Side-chain swaps in a minibinder against a pyruvate dehydrogenase acetyltransferase

Target sequence: MSDSQLPWPVEDFSAYGAVEEKSLGKIQQYVGKVMQRNWSMIPHVTHHDEADITVFEQRRKAWNAEHPDQKRTLLPALMKCAVAMLKEFPQYNCSLSADGATLYQKGYYHIGFAVDVPGGLLVPVVRDCDKKSMDEITAEIVALSEKARGKGLAMQEMSGGCFTLSSLGHIGGTAFTPIINAPEVAILGITRTQQRFVPDADGQPVLRQMLPLSLSYDHRVINGADAARCLTFMASWLADFEFA

Starting binder, 76 residues: SRDRRMVEREFAGWTAGHILNLAKYLQKELSDAEAALAASGGGEGDAELAAIIADLREVVRILFALSAEQERRERQ

Predicted starting complex, target first:
């Protein structure tokens, strides 16, 4: 027997002002059902933190000035960072079976990215990110994005992801709570880099480039202390990363 | 046509590729749901799951048709 739920509250909206009724299309309604399933079946928790990427950005710009034919951008580096994180915290590289009785720990590193994709459900996947160079990952991101906009992705190109990066950096915001792409157990949200003054060792303000990070995770698999350590690890990885 | 109006209303800003990708994504959801029903053996909730499967089949069929319509528009 299903759980009883309180009914949706009924309100006469026209009692409060002008209302325009619009029917949602059948496809829009079903996309909503998929999102609702992912939200309701996965007990989401989101941990928010920031990475100081001041040195990372200095190194990236220096590299790009010296190697104009091999430019580095943030997203491929974040994919390598995610691989490093999944190796350090293998509980993030898992999926639960449908009945919740079996945990599958993955021995592969396929990273999804959700940028420039209308609707939010469709996540191109870069396979074997642990075995690819920054140039190879960059080229695959471009190729997958072009396919998604044009002739469409092959099923394999949007399947089998381990972990997803969701970037709103070009749009803005300080943080968000991304919905996990089932059957993955976590998703990292990235928003626009902010400039902040932070104190140095002498208490003097220093301007830093701060990258907001929002990690949503499945609390059936991952506990909160591990989420805090995960984001600290990723921030440290970015701070130490060298493009050479 | 009806397909043309639906593309214009529901898929403004979508390319044919984007619509096709959604069709493929939901087709995988459909396949998983069909497998779950087959494994159920007549359990509680089978009628509701069967109704969801019927709706999803129609949605997937419509999406493939809309992708073809949007591809024609893009060639114009």
């Amino acid at each position: 027997m299903s759980d009883s739920q309180l009914p949706w509250p009924v309100e006469d909206f026209s009692a409060y002002g002008a209302v325009e009724e619009k029917s949602l299309g059948k496809i829009q309604q079903y996309v909503g059902k998929v999102m609702q399933r992912n939200w309701s079946m996965i007990p989401h928790v989101t941990h928010h933190d920031e990475a100081d990427i001041t040195v990372f950005e200095q190194r990236r710009k220096a590299w790009n000035a010296e190697h104009p034919d091999q430019k580095r951008t943030l997203l491929p580096a974040l994919m390598k960072c995610a691989v490093a994180m999944l190796k350090e915290f293998p509980q993030y590289n898992c999926s639960l079976s449908a009945d919740g009785a079996t945990l599958y720990q993955k021995g592969y590193y396929h990273i999804g990215f959700a940028v420039d994709v209308p609707g939010g459900l469709l996540v191109p996947v870069v396979r074997d990110c642990d075995k690819k160079s920054m140039d190879e990952i960059t080229a695959e991101i471009v190729a997958l994005s072009e396919k998604a906009r044009g002739k469409g992705l092959a099923m394999q190109e949007m399947s089998g992801g381990c972990f997803t990066l969701s970037s709103l950096g070009h749009i803005g915001g300080t943080a968000f709570t991304p919905i996990i792409n089932a059957p993955e157990v976590a998703i990292l949200g990235i928003t626009r880099t902010q400039q902040r003054f932070v104190p140095d060792a002498d208490g003097q303000p220093v301007l830093r480039q701060m990258l907001p990070l929002s990690l949503s995770y499945d609390h059936r698999v991952i506990n909160g202390a591990d989420a805090a350590r995960c984001l600290t690890f990723m921030a440290s990885w970015l701070a130490d990363f060298e493009f050479a | 046509s009806r397909d043309r109006r639906m593309v214009e209303r529901e898929f403004a800003g979508w390319t044919a590729g984007h619509i096709l990708n959604l069709a493929k994504y939901l087709q995988k959801e459909l396949s998983d749901a069909e497998a779950a029903l087959a494994a159920s053996g007549g359990g509680e909730g089978d009628a509701e799951l069967a109704a969801i499967i019927a709706d999803l089949r129609e949605v997937v069929r419509i999406l493939f048709a809309l992708s073809a319509e949007q591809e024609r528009r893009e060639r114009q």

The target comes from the dihydrolipoyllysine-residue acetyltransferase component of the pyruvate dehydrogenase complex of Pseudomonadota. The site includes a target helix bearing Lys26, Ile27, Tyr30 and Arg37, a loop and strand from Pro118 to Leu122, and the stretch from Ala148 to Met158. The binder meets it mainly through its second helix.

All structures and effects on binding described here are computed predictions, not laboratory measurements. Each design is compared with the parent sequence, the best one up to that point.

1. What does N21I do? The binder's Asn21, in the second helix, sits against target Leu122, Gly152, Leu153 and Met158 and hydrogen-bonds to the Leu153 backbone. The swap is predicted to weaken binding and is dropped. No reliable bound structure emerges, but isoleucine's side chain cannot make that hydrogen bond, which may explain the loss.

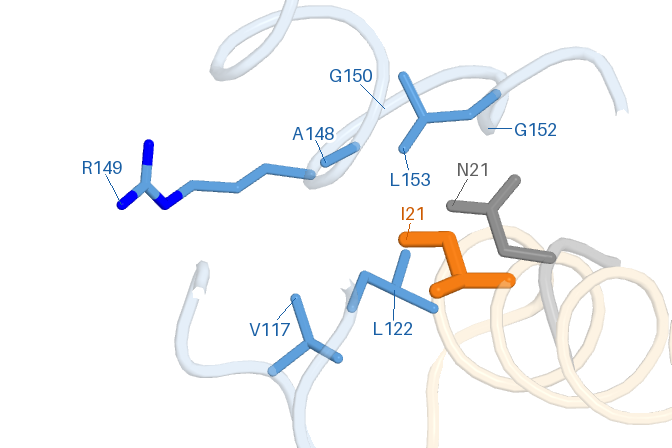
N21I near target Leu122, Ala148 and Leu153, with the old side chain gray, the new one orange and target residues blue. Throughout, dashed lines are the polar contacts of just the one model drawn; only those that persist from model to model count as bonds in the text.

2. How does H18Q fare? Binder His18 contacts target Pro118 and Arg149, and its backbone bonds to that of Ala148. Predicted binding is about the same, so the parent sequence stays. Gln18 keeps only the Pro118 contact, while binder Asp3 and Glu10 gain polar contacts around target Lys26. The histidine ring appears dispensable.

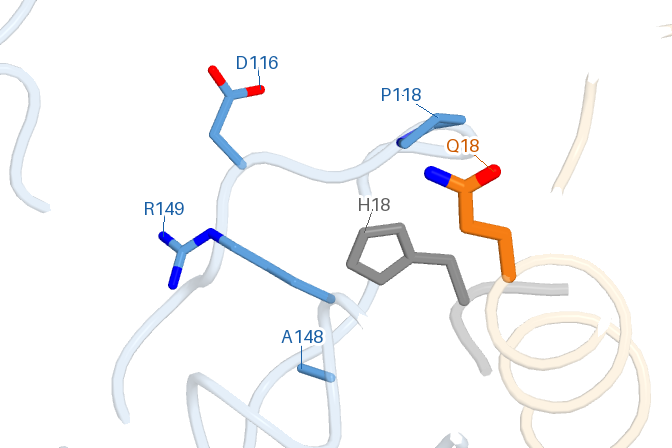
H18Q with target Asp116, Pro118, Ala148 and Arg149.

3. What about H18D, replacing the same histidine beside target Pro118 and Arg149? This design is predicted to weaken binding, and His18 remains. Its placement on the target is uncertain. Since neutral glutamine is tolerated, the likely trouble is aspartate's shorter reach or its negative charge near target Asp116.

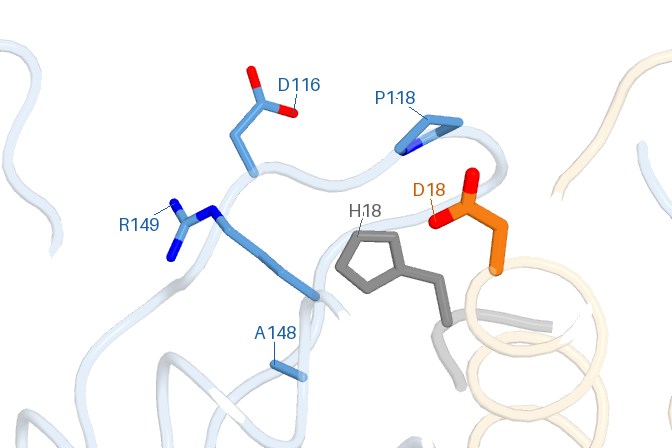
H18D with target Asp116, Pro118, Ala148 and Arg149.

4. What follows from L56N? Leu56, in the binder's third helix, rests against target Tyr30. Binding is predicted to weaken, so leucine stays. The new contacts cannot be read with confidence, though a small polar amide is probably a poorer partner for the aromatic ring.

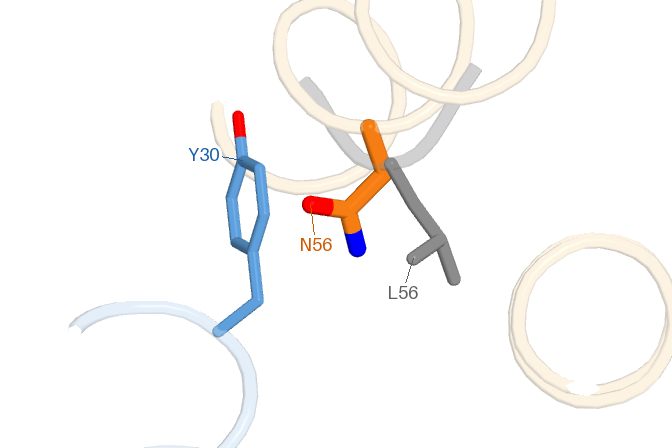
L56N beside target Tyr30.

5. How does K24V/Y25R compare? Binder Lys24 bonds to the target's Leu153 backbone and contacts Met158, while binder Tyr25 lies against target Val34 and Leu121. The pair leaves predicted binding essentially unchanged and is not kept. Val24 meets target Ala154, Met155 and Met158, and Arg25 meets Val31. The binder's first helix gains contacts as its Gly17 and His18 lose some, so the changes may cancel.

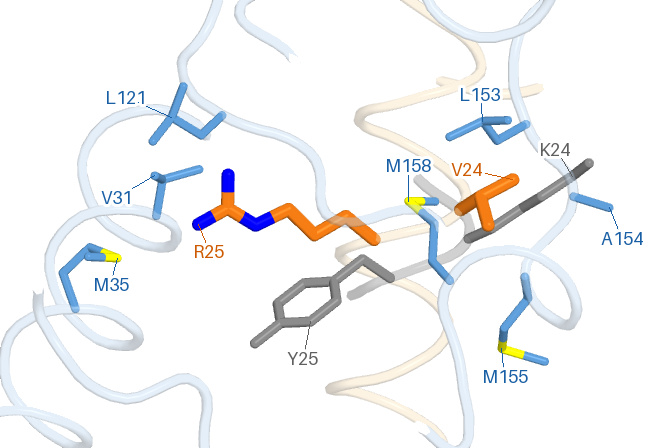
K24V/Y25R with target Val31, Leu121, Ala154, Met155 and Met158.

6. What happens with Y25F, which removes the hydroxyl from the ring touching target Val34 and Leu121? Binding is predicted to hold steady, and the parent sequence stands. Phenylalanine preserves both contacts, suggesting that the hydroxyl adds little on this nonpolar patch.

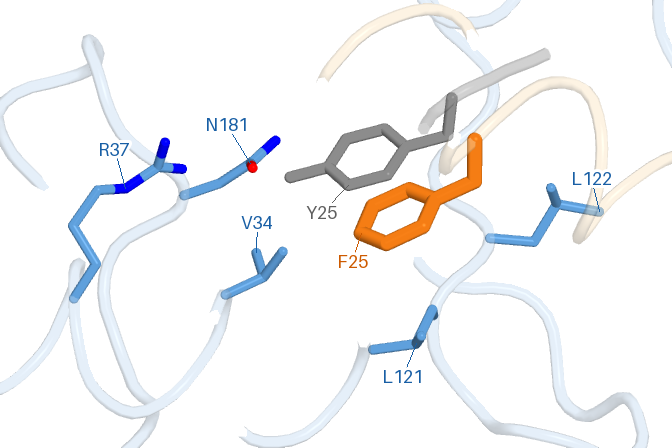
Y25F with target Val34, Arg37, Leu121 and Leu122.

7. What is the effect of E10V? Glu10, in the binder's first helix, only grazes target Gly25 through Gln28. The swap is predicted to weaken binding and is discarded. Those faint contacts do not explain the result, and the new complex is uncertain. One possibility is that glutamate can accept hydrogen bonds from the backbone where the target helix begins, as several other designs suggest, whereas valine's side chain cannot.

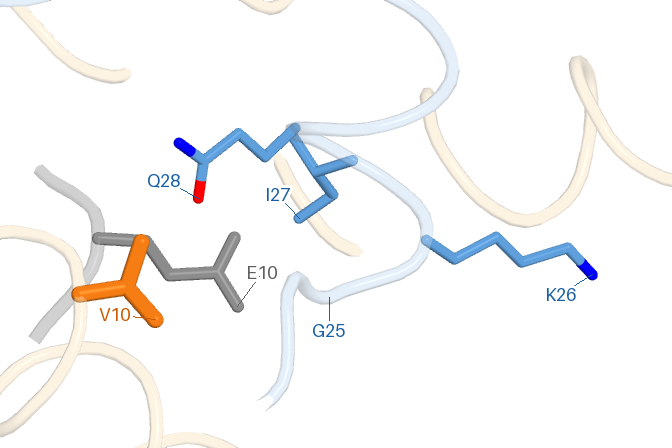
E10V with target Gly25, Lys26, Ile27 and Gln28.

8. Where does L22A/L56K lead? Binder Leu22 contacts target Val31, and Leu56 leans on target Tyr30. Together the swaps are predicted to weaken binding greatly, and both leucines stay. No dependable bound arrangement results. Shrinking one leucine and putting a charge in place of the other probably strips away nonpolar packing, though their shares cannot be separated.

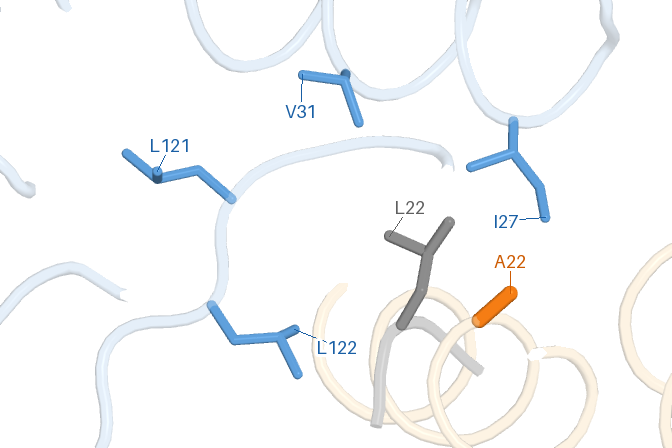
L22A with target Ile27, Val31, Leu121 and Leu122.

9. What does A16Q do? Binder Ala16 just brushes target Gly150. Little change in binding is predicted, so alanine is retained. Gln16 only skims target Gly150 and Lys151, as might be expected of a position on the rim of the interface.

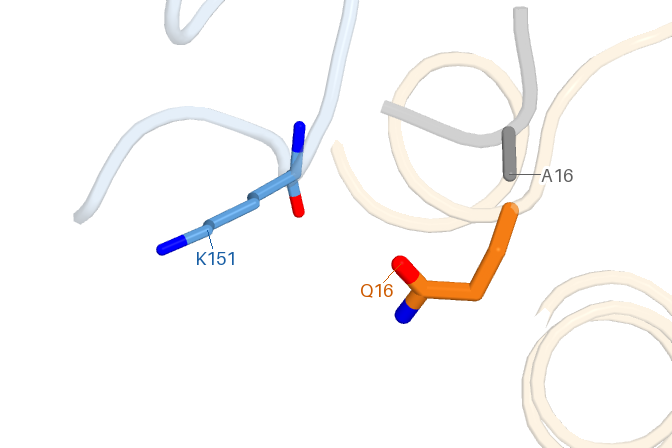
A16Q beside target Lys151.

10. How does D32Y fare? Asp32, farther along the binder's second helix, has no lasting contact with the target. The swap is predicted to strengthen binding, and this design becomes the parent sequence. Tyr32 touches target Ala182 and Pro183 too lightly to explain the gain. The benefit may be indirect, since binder His18 and Lys28 gain hydrogen bonds to the backbones of target Arg149 and Met158, respectively.

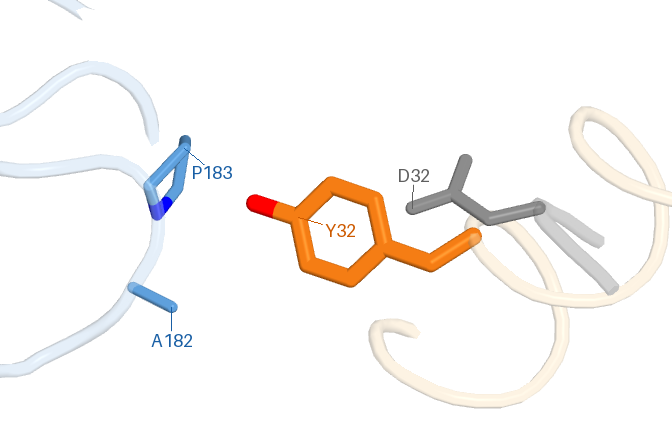
D32Y with target Ala182 and Pro183.

11. What comes of Y25S/L56V? Binder Tyr25 now makes only glancing contact with target Val31, Val34, Met35, Leu121 and Met158, while Leu56 still rests on target Tyr30. Weaker binding is predicted, and neither swap is kept. The binder cannot be placed reliably. Both new side chains are smaller and may leave nonpolar surface uncovered, but either could be responsible.

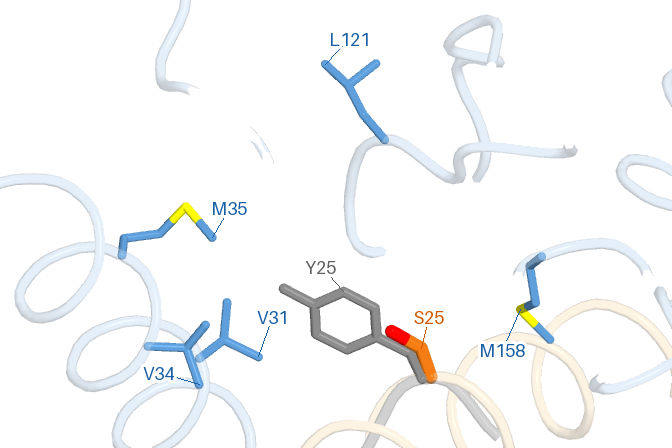
Y25S with target Val31, Val34, Met35, Leu121 and Met158.

12. What happens with L22W? In the current parent sequence, binder Leu22 lies against target Ile27. This swap is predicted to strengthen binding greatly and is carried forward. Trp22 reaches target Ile27, Val31, Val117, Gly119, Gly120 and Leu122 and hydrogen-bonds to the Pro118 backbone. Its broad ring probably fills the space between the target's helix and loop, with the ring NH as an anchor, outweighing contacts lost by binder Lys24 and Val59.

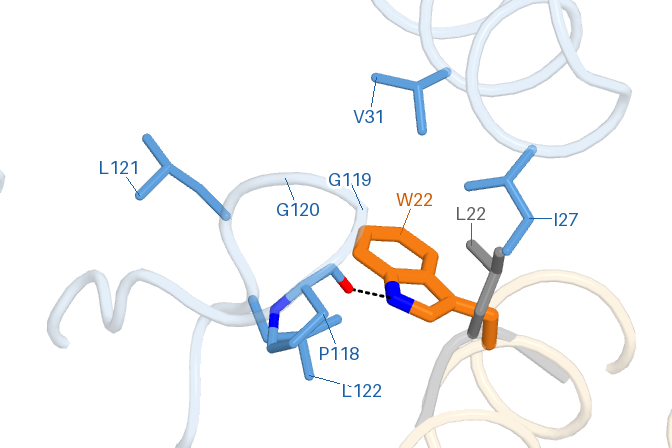
L22W with target Ile27, Val31, Pro118, Gly119, Gly120 and Leu122.

13. How does L26E/I52V compare? Binder Leu26 presses against target Tyr30, which binder Ile52 only grazes. The design is predicted to weaken binding and is set aside. Glu26 still meets Tyr30, Val52 has no stable contact, and binder Asp55 loses its salt bridge to target Lys26. A carboxylate against an aromatic ring is a plausible cost, although neither swap is tested alone.

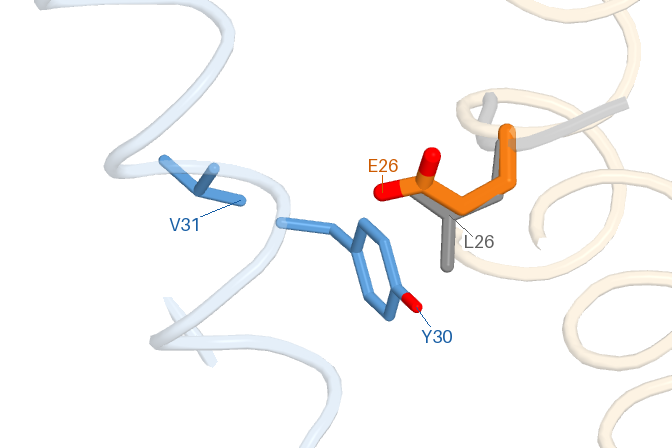
L26E with target Tyr30 and Val31.

14. What about N21Y? Binder Asn21 now touches target Leu122 and bonds to the backbones of Ala148 and Leu153. Binding is predicted to weaken, so asparagine stays. Tyr21 contacts target Leu122, Leu153 and Met158 and bonds to the Val123 backbone instead, while binder Trp22 loses touch with target Val117. Taken with N21I, this suggests that the site prefers a compact amide with asparagine's particular hydrogen bonds to added nonpolar bulk.

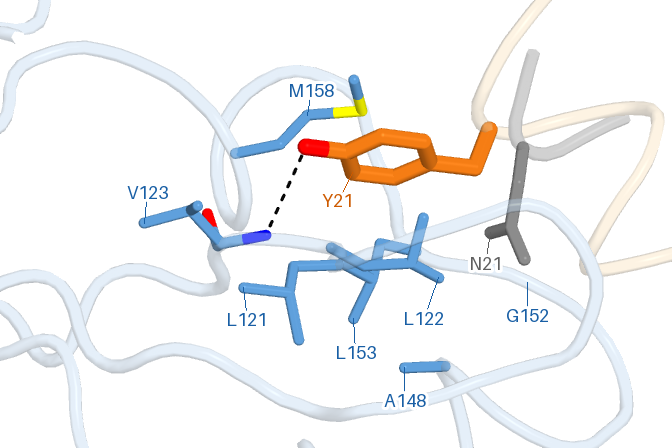
N21Y with target Leu122, Val123, Ala148, Leu153 and Met158.

15. What follows from F11V/K24N? Binder Phe11 rests on target Ile27, and Lys24 now only skims target Leu153, Ala154, Met155 and Met158. The pair is predicted to strengthen binding, and both swaps join the parent sequence. Val11 makes just faint contact with Ile27, while Asn24 bonds to the Leu153 backbone and sits against Ala154 and Met155. Binder Leu26 also reaches target Ile27, and Glu10 gains a bond to the target's Gln28 backbone. These additions may outweigh the lost ring, but neither swap can be credited alone.

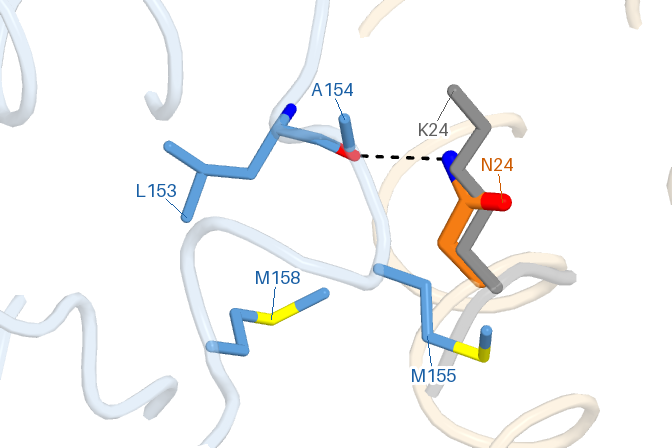
K24N with target Leu153, Ala154, Met155 and Met158.

16. What is the effect of D3L? Binder Asp3 forms a salt bridge with target Lys26. Predicted binding stays about level, and the swap is not adopted. Leu3 lies against the same lysine, so nonpolar contact may make up for the lost charge pair.

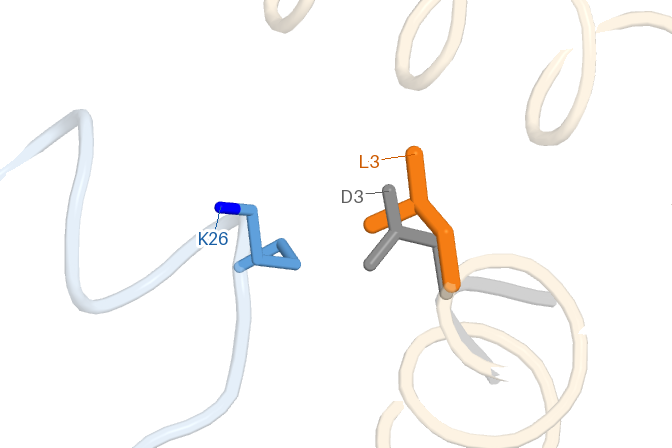
D3L beside target Lys26.

The best overall is design 15, which carries F11V/L22W/K24N/D32Y and is predicted, with a confidently modelled interface, to bind far more strongly than the start.

Its sequence: SRDRRMVEREVAGWTAGHILNWANYLQKELSYAEAALAASGGGEGDAELAAIIADLREVVRILFALSAEQERRERQ

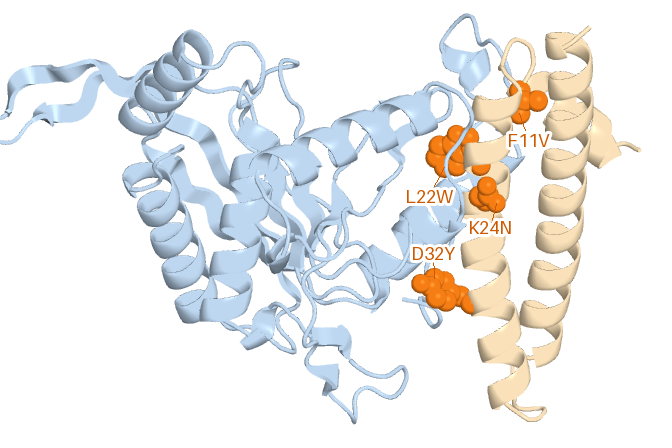
The whole final complex, with the target pale blue, the binder pale orange and side chains that differ from the start as orange spheres.

What does this target want from a binder? The predictions favor a second helix with tryptophan at 22, bridging the target's Ile27 helix and Pro118 loop, and asparagine at 21, bonding to the backbones of target Ala148 and Leu153. They favor leucine at binder 56, and probably at 26, against target Tyr30, and glutamate at binder 10 to meet the backbone of target Lys26 through Gln28. Binder Tyr32 is favored for unclear reasons, and Asn24 in combination with Val11. Binder Glu29 and Asp55 pair with target Arg37 and Lys26, though neither is varied.

Binder positions 3, 16, 18 and 25 tolerate some change. The predictions argue against aspartate at 18, valine at 10, isoleucine or tyrosine at 21, and smaller or more polar side chains facing target Tyr30.